User: The target is cell division protein FtsB from Oxalobacteraceae: MSDDFRFYVTLAQWTIMGAVGIYTWYANRQSAAAIDLHSLTARVTTLESEVKHLPDQALVNGLAGDMRAVTAELSALKDSTGSLTRNIELLNGYLLNNKK
My starting minibinder is: SEEEAEELAFLLEFAKNFLEFSLALLKEMLEEILDEVEEEVEEAEDDDDEDDEEEEEFFREIREALKILKGAIKPQAFFQSFVRSFVERIMNS

Modelled complex:
Amino acid sequence: MSDDFRFYVTLAQWTIMGAVGIYTWYANRQSAAAIDLHSLTARVTTLESEVKHLPDQALVNGLAGDMRAVTAELSALKDSTGSLTRNIELLNGYLLNNKK
Amino acid sequence: SEEEAEELAFLLEFAKNFLEFSLALLKEMLEEILDEVEEEVEEAEDDDDEDDEEEEEFFREIREALKILKGAIKPQAFFQSFVRSFVERIMNS
């Protein structure tokens, strides 16, 4: 009972803080893009090939590695978000339509 | 009660929309970083007398931006895991 209340308060706190930060960032961008990480992965791979032709390969290889790592982490987050949103949709359907 | 179920469903819907929205913003940050790198790579290929210090500073700035983006992913993943645990407890009750 109190654990459920603390969860609601914690969720609300994270949501409010995150919404403020995201709203500020999004307002500065003023662009909308569909979530498509396949094209980003392809762009990273192409950049890795192109940067191998630059004169300072130590700096460039470090940058390419960082880009690949972040892209992989974001892709994993996308997959996890998709699974969670599907579970939330199922739960909400159950909660709103089940009158037992 | 039904009122509690409706309130919970509303809260979960808000959390879902928040998670999807923040993922889209992280993706846009990565896209902008990649766009700037692609532009610099094209300029470096066309201009052989470009100052190395300016190129190093640019790539240093890009790595800093990637570090910031990576730092934003971890709190988002933690929050998502927290919400997932809550959803699983409800589904198992």
How does it sit?

Reply: It has no reliable placement on FtsB. Every structure and outcome here is computed, and none is measured.

User: What does L11M/A44G/E45L do to the binder?

Reply: These first-helix residues have no defined partners to begin with. The variant ranks about level, still without a settled pose, so the starting design stays.

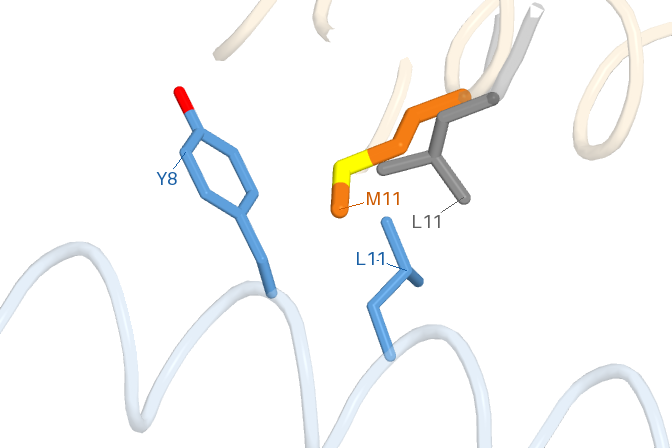
Binder substitution L11M near target Y8 and L11, with old side chains gray, new ones orange and target residues blue. In every panel, a dashed line is a polar contact in that particular model; a bond that most other predictions lack is treated as absent in the text.

User: And D35Y?

Reply: D35, in the same helix, also lacks a known partner. The ranking holds steady and the placement remains uncertain, so the tyrosine is dropped.

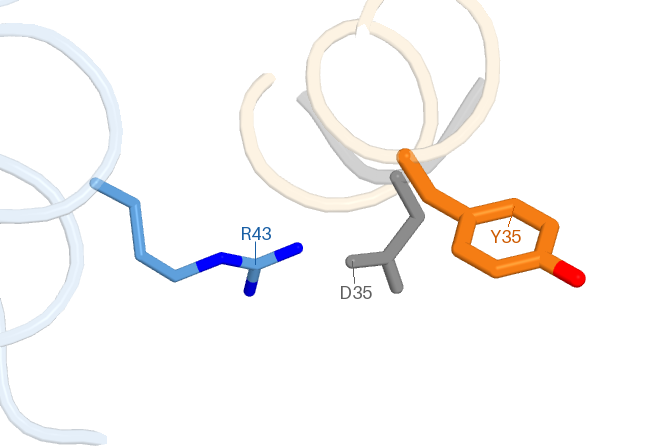
D35Y near target R43.

User: What about A15L/L30F/E31K?

Reply: All lie in the first helix, with no established contacts. This design ranks higher and becomes the current lead. It now has a pose: F30 nestles against target L40, V44, V70, T71 and L74, while K31 meets target I35 and L40. L15 makes no consistent contact. An aromatic ring plausibly anchors that largely nonpolar patch, though no substitution is tested alone.

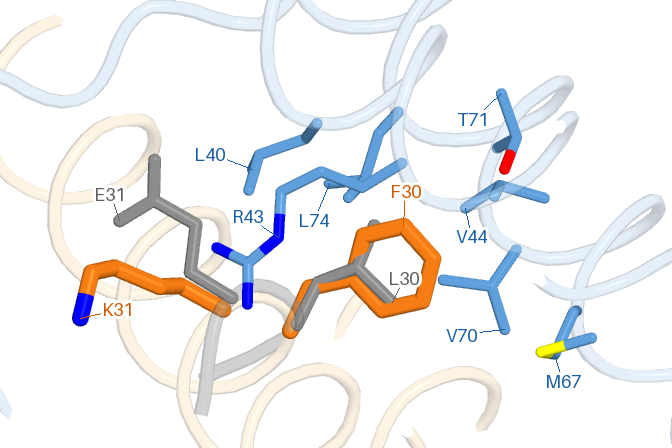
L30F/E31K with target L40, R43, V44, V70 and L74.

User: How does R84L/F86L/M91Y fare?

Reply: In the second helix, R84 hydrogen-bonds to target S80 and lies against L84, F86 has no regular partner, and M91 touches target L91. The variant is expected to be a weaker binder and is set aside. The new leucine at 84 and tyrosine keep the nonpolar contacts, but the hydrogen bonds go, as does binder V87's contact with target L84. The cause cannot be singled out.

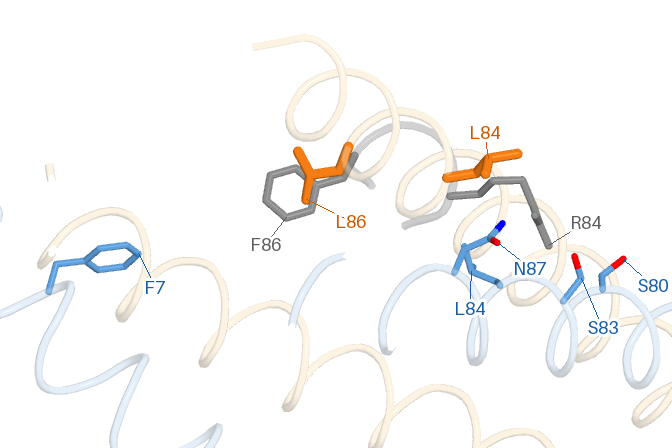
R84L/F86L near target S80, S83, L84 and N87.

User: Next, E20H/S22N/E32N?

Reply: E20 rests on target T85, while S22 and E32 have no lasting contacts. The result ranks higher and takes over as the current lead. H20 hydrogen-bonds to target T85 and leans on T81, and neither asparagine engages. A polar ring may suit these threonines, though the credit belongs to the set.

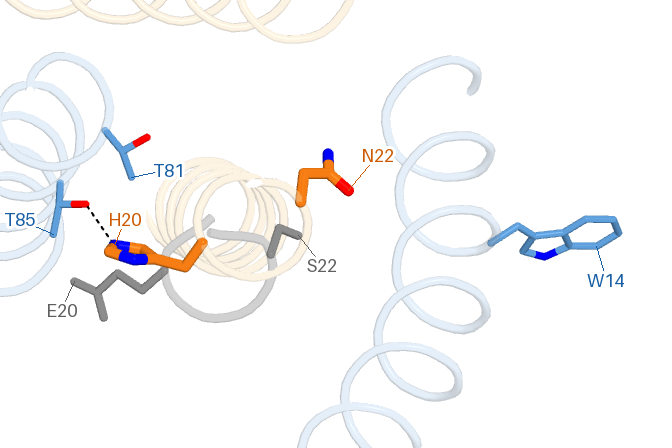
E20H/S22N with target W14, T81 and T85.

User: What happens with K16Q/F21A/V37I?

Reply: K16 forms a salt bridge with target E89 and touches T85 and I88. F21 covers target I22, Y23 and Y26, and V37 meets target L47. The variant ranks far lower and is discarded. No dependable pose survives, perhaps because a charge pair and an aromatic contact vanish together.

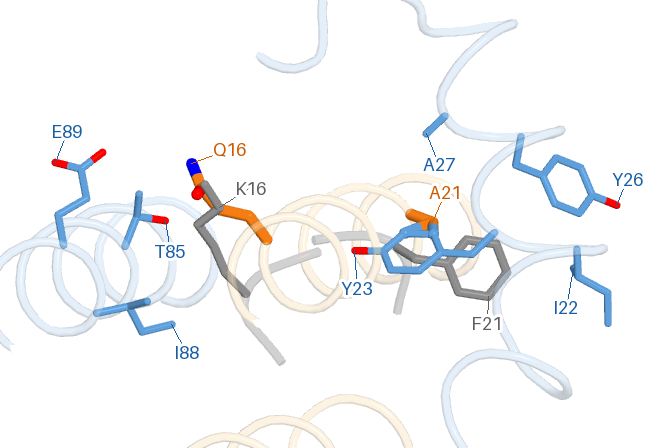
K16Q/F21A with target I22, Y23, Y26, T85, I88 and E89.

User: And F18H/F21E/A72D?

Reply: F18 touches target A19, F21 covers that same nonpolar patch, and A72 has no steady partner. A much weaker binder is expected, so the current lead stays. The pose again dissolves. Polar replacements probably suit this greasy stretch poorly, and both variants lacking F21 lose their placement, though neither isolates it.

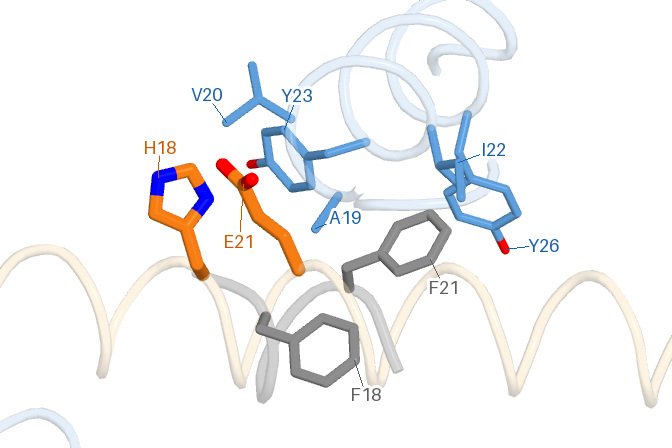
F18H/F21E, overlaid on the earlier pose, with target A19, I22, Y23 and Y26.

User: What does R63Y do alone?

Reply: R63, in the second helix, pairs with target D66 and lies along G62 and L63. The substitution ranks lower and is not kept. Tyrosine retains that packing and hydrogen-bonds to the backbone of target L59 and L63, yet these additions apparently cannot replace the salt bridge. Nearby contacts also shift.

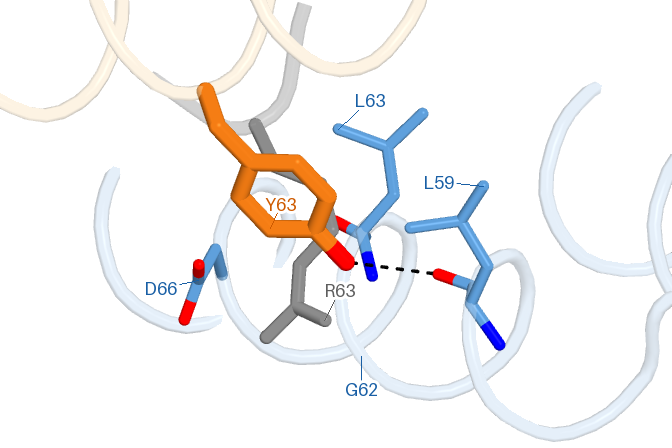
R63Y with target L59, G62, L63 and D66.

User: How about E13N/L25Y/R84F?

Reply: E13 grazes target I88 and N92, L25 touches target Y26, and R84 hydrogen-bonds to target S80. This one is expected to bind more weakly and is dropped. N13 still only grazes, and F84 rests on target L84 without the hydrogen bond. Y25 loses target Y26, as does binder F21, so loosened packing there may contribute.

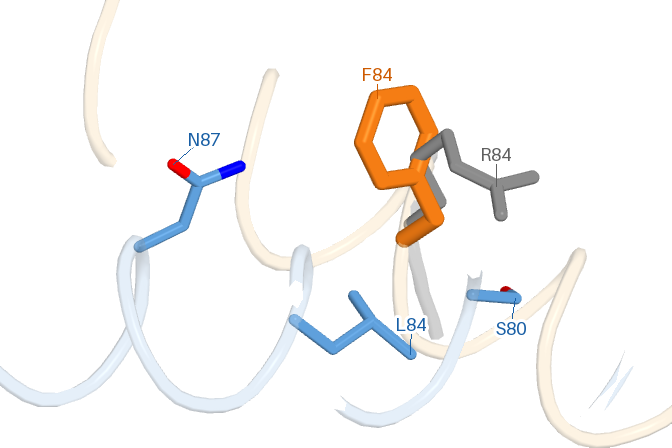
R84F with target S80, L84 and N87.

User: And F18W/E28V/E56R?

Reply: F18 touches target A19, E28 meets target I35, and E56 lies on target L59, near the like-charged D56. The ranking is essentially unchanged, and the current lead stands. W18 moves to target M17 and G18, V28 adds target A32, and R56 removes the repulsion. Contacts lost by binder F14 and F21 may offset these gains.

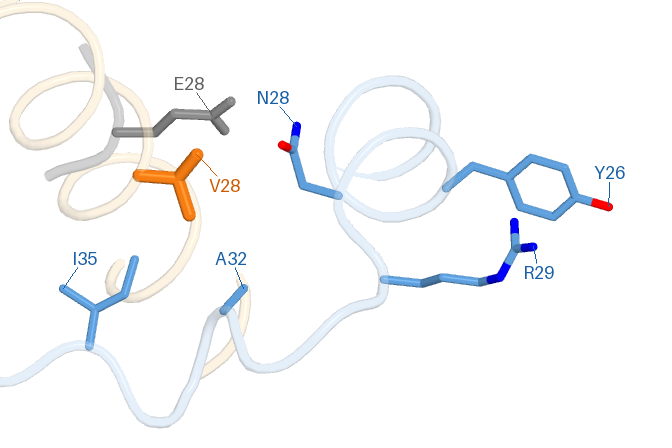
E28V with target Y26, N28, R29, A32 and I35.

User: What follows from E2Q/F10L/L12E?

Reply: E2 touches target K99, F10 has no stable partner, and L12 sits against target L91. The design ranks much lower and is abandoned. Its placement becomes uncertain, plausibly because glutamate puts a charge against a nonpolar surface, although the other substitutions could contribute.

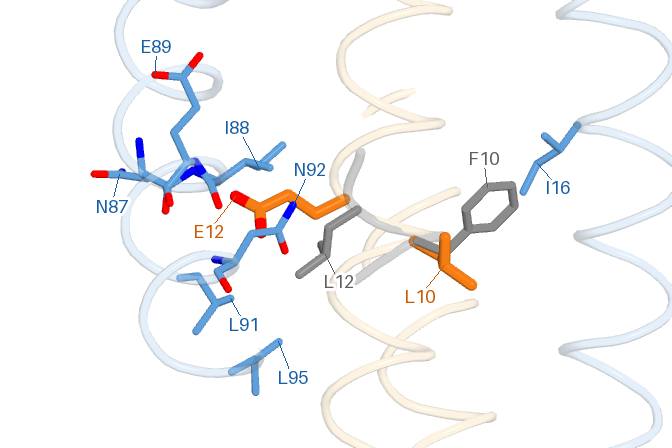
F10L/L12E, overlaid on the earlier pose, with target I88, E89, L91 and L95.

User: What about just E2P?

Reply: E2 lies at the start of the first helix, against target K99. The variant is expected to be a stronger binder and is now the current lead. Proline has no consistent target contact here, while binder R84 gains a hydrogen bond to the backbone of target S80. Proline often suits a helix's first turn, but the contacts offer no clear explanation.

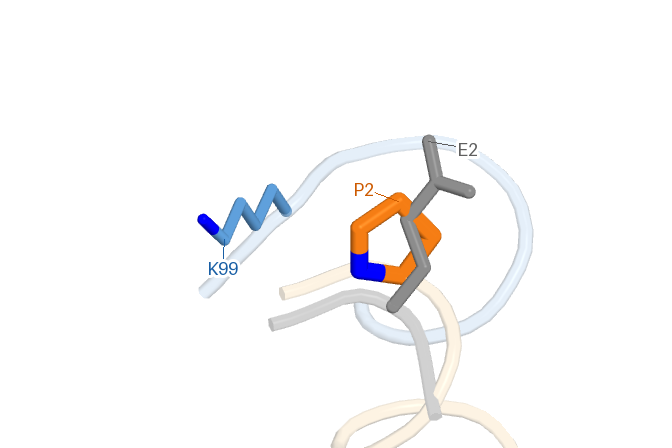
E2P beside target K99, with the old binder overlaid on the new pose.

User: Then P2E/N22R/K31S?

Reply: P2 and N22 lack steady partners, and K31 lies across target I35 and L40. The combination ranks lower and is not retained. E2 brushes target K99, R22 brushes target L77, and S31 swaps packing for a hydrogen bond to target R43. Undoing the favorable proline probably accounts for some of the drop.

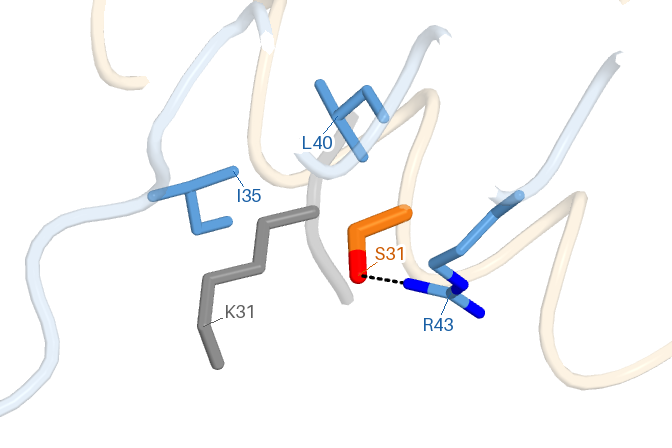
K31S with target I35, L40 and R43.

User: How does K31A/K70R/M91A compare?

Reply: K31 touches target I35 and L40, K70 meets target V70, and M91 meets target L91. A stronger binder is expected, making this the current lead. R70 forms a salt bridge with target E73 and packs along A69 and V70, while both alanines only skim the target. The new charge pair is a likely contributor, though it is not isolated.

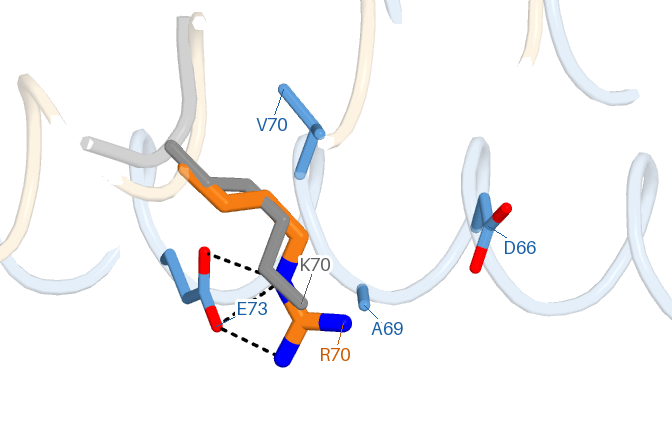
K70R with target D66, A69, V70 and E73.

User: And K16E/L66F/R84A?

Reply: K16 pairs with target E89, L66 rests on target D66 and M67, and R84 hydrogen-bonds to target S80 and S83. The variant ranks lower, leaving the current lead in place. F66 additionally reaches target L63 and V70, while A84 loses the hydrogen bonds. E16 now faces target E89, and turning attraction into repulsion is a plausible cause.

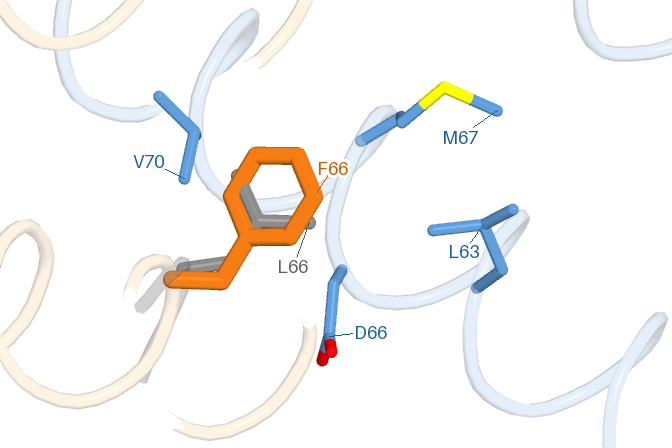
L66F with target L63, D66, M67 and V70.

User: What does R84L do by itself?

Reply: R84 has those serine hydrogen bonds and packs against target L84. The design ranks about the same, so arginine stays. Leucine keeps only the packing. The hydrogen bonds therefore seem dispensable, and the earlier drop involving R84L may owe more to F86L or M91Y, although the surrounding sequence has since changed.

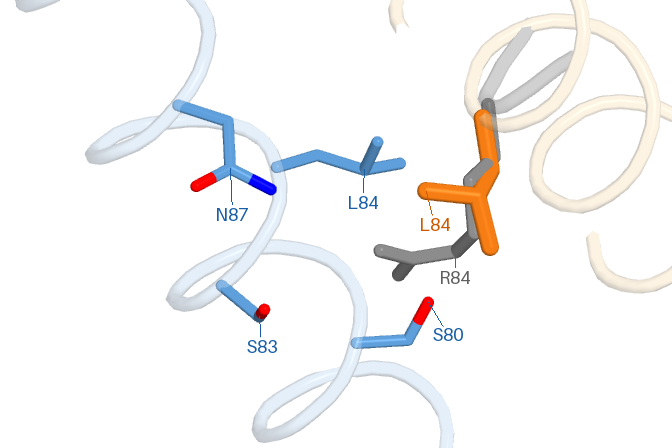
R84L with target S80, S83, L84 and N87.

User: And K27L?

Reply: K27, in the first helix, hydrogen-bonds to the backbone of target I35 and touches I35 and L40. There is no clear shift in rank, and lysine remains. Leucine meets target I35, L37 and L74, perhaps trading the hydrogen bond for nonpolar contact of similar value.

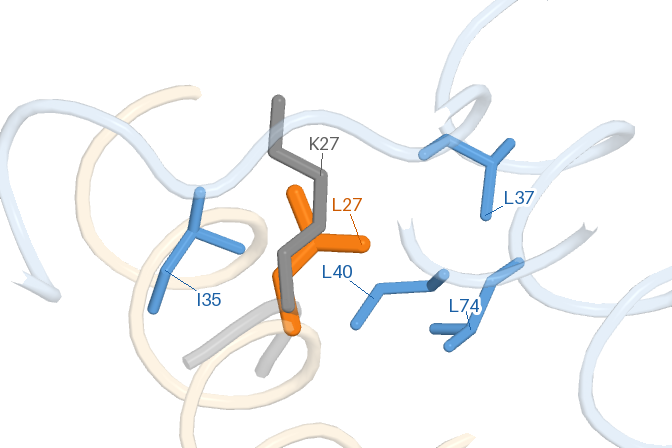
K27L with target I35, L37, L40 and L74.

User: Which design comes out best, and what does FtsB want?

Reply: The best carries E2P/A15L/E20H/S22N/L30F/E31A/E32N/K70R/M91A relative to the start. It ranks far higher and has a confidently predicted interface.

Its sequence is: SPEEAEELAFLLEFLKNFLHFNLALLKEMFANILDEVEEEVEEAEDDDDEDDEEEEEFFREIREALKILRGAIKPQAFFQSFVRSFVERIANS

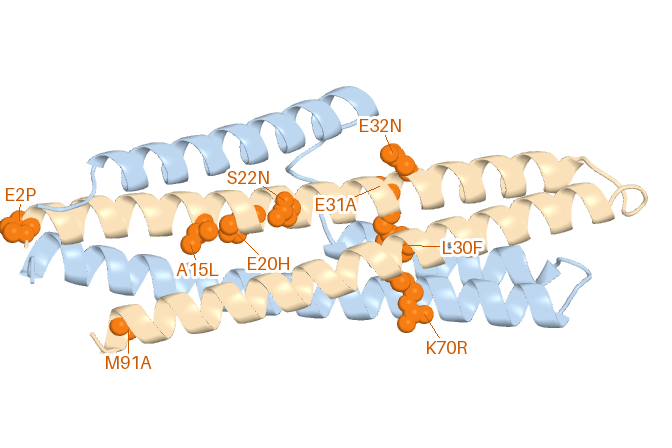
The final complex, with the target pale blue, the binder pale orange and side chains differing from the start as orange spheres.

The predictions favor two binder helices laying nonpolar side chains along the target's helices. F30 fills the patch of target L40, V44, V70 and L74. L12 meets target I88 and L91, and F21 now rests on target G21 and W25.

They also favor positive side chains opposite the target's acids: K16 at E89, R63 at D66 and R70 at E73. Binder D35 and E38 pair with target R43, and H20 supplies a hydrogen bond to target T85. Proline is preferred to glutamate at binder position 2, while positions 27 and 84 tolerate leucine.

The predictions argue against giving up R63's charge pair for tyrosine. More tentatively, since the evidence comes from grouped steps, they discourage acids at binder positions 12, 16 and 21, or shrinking F21 to alanine.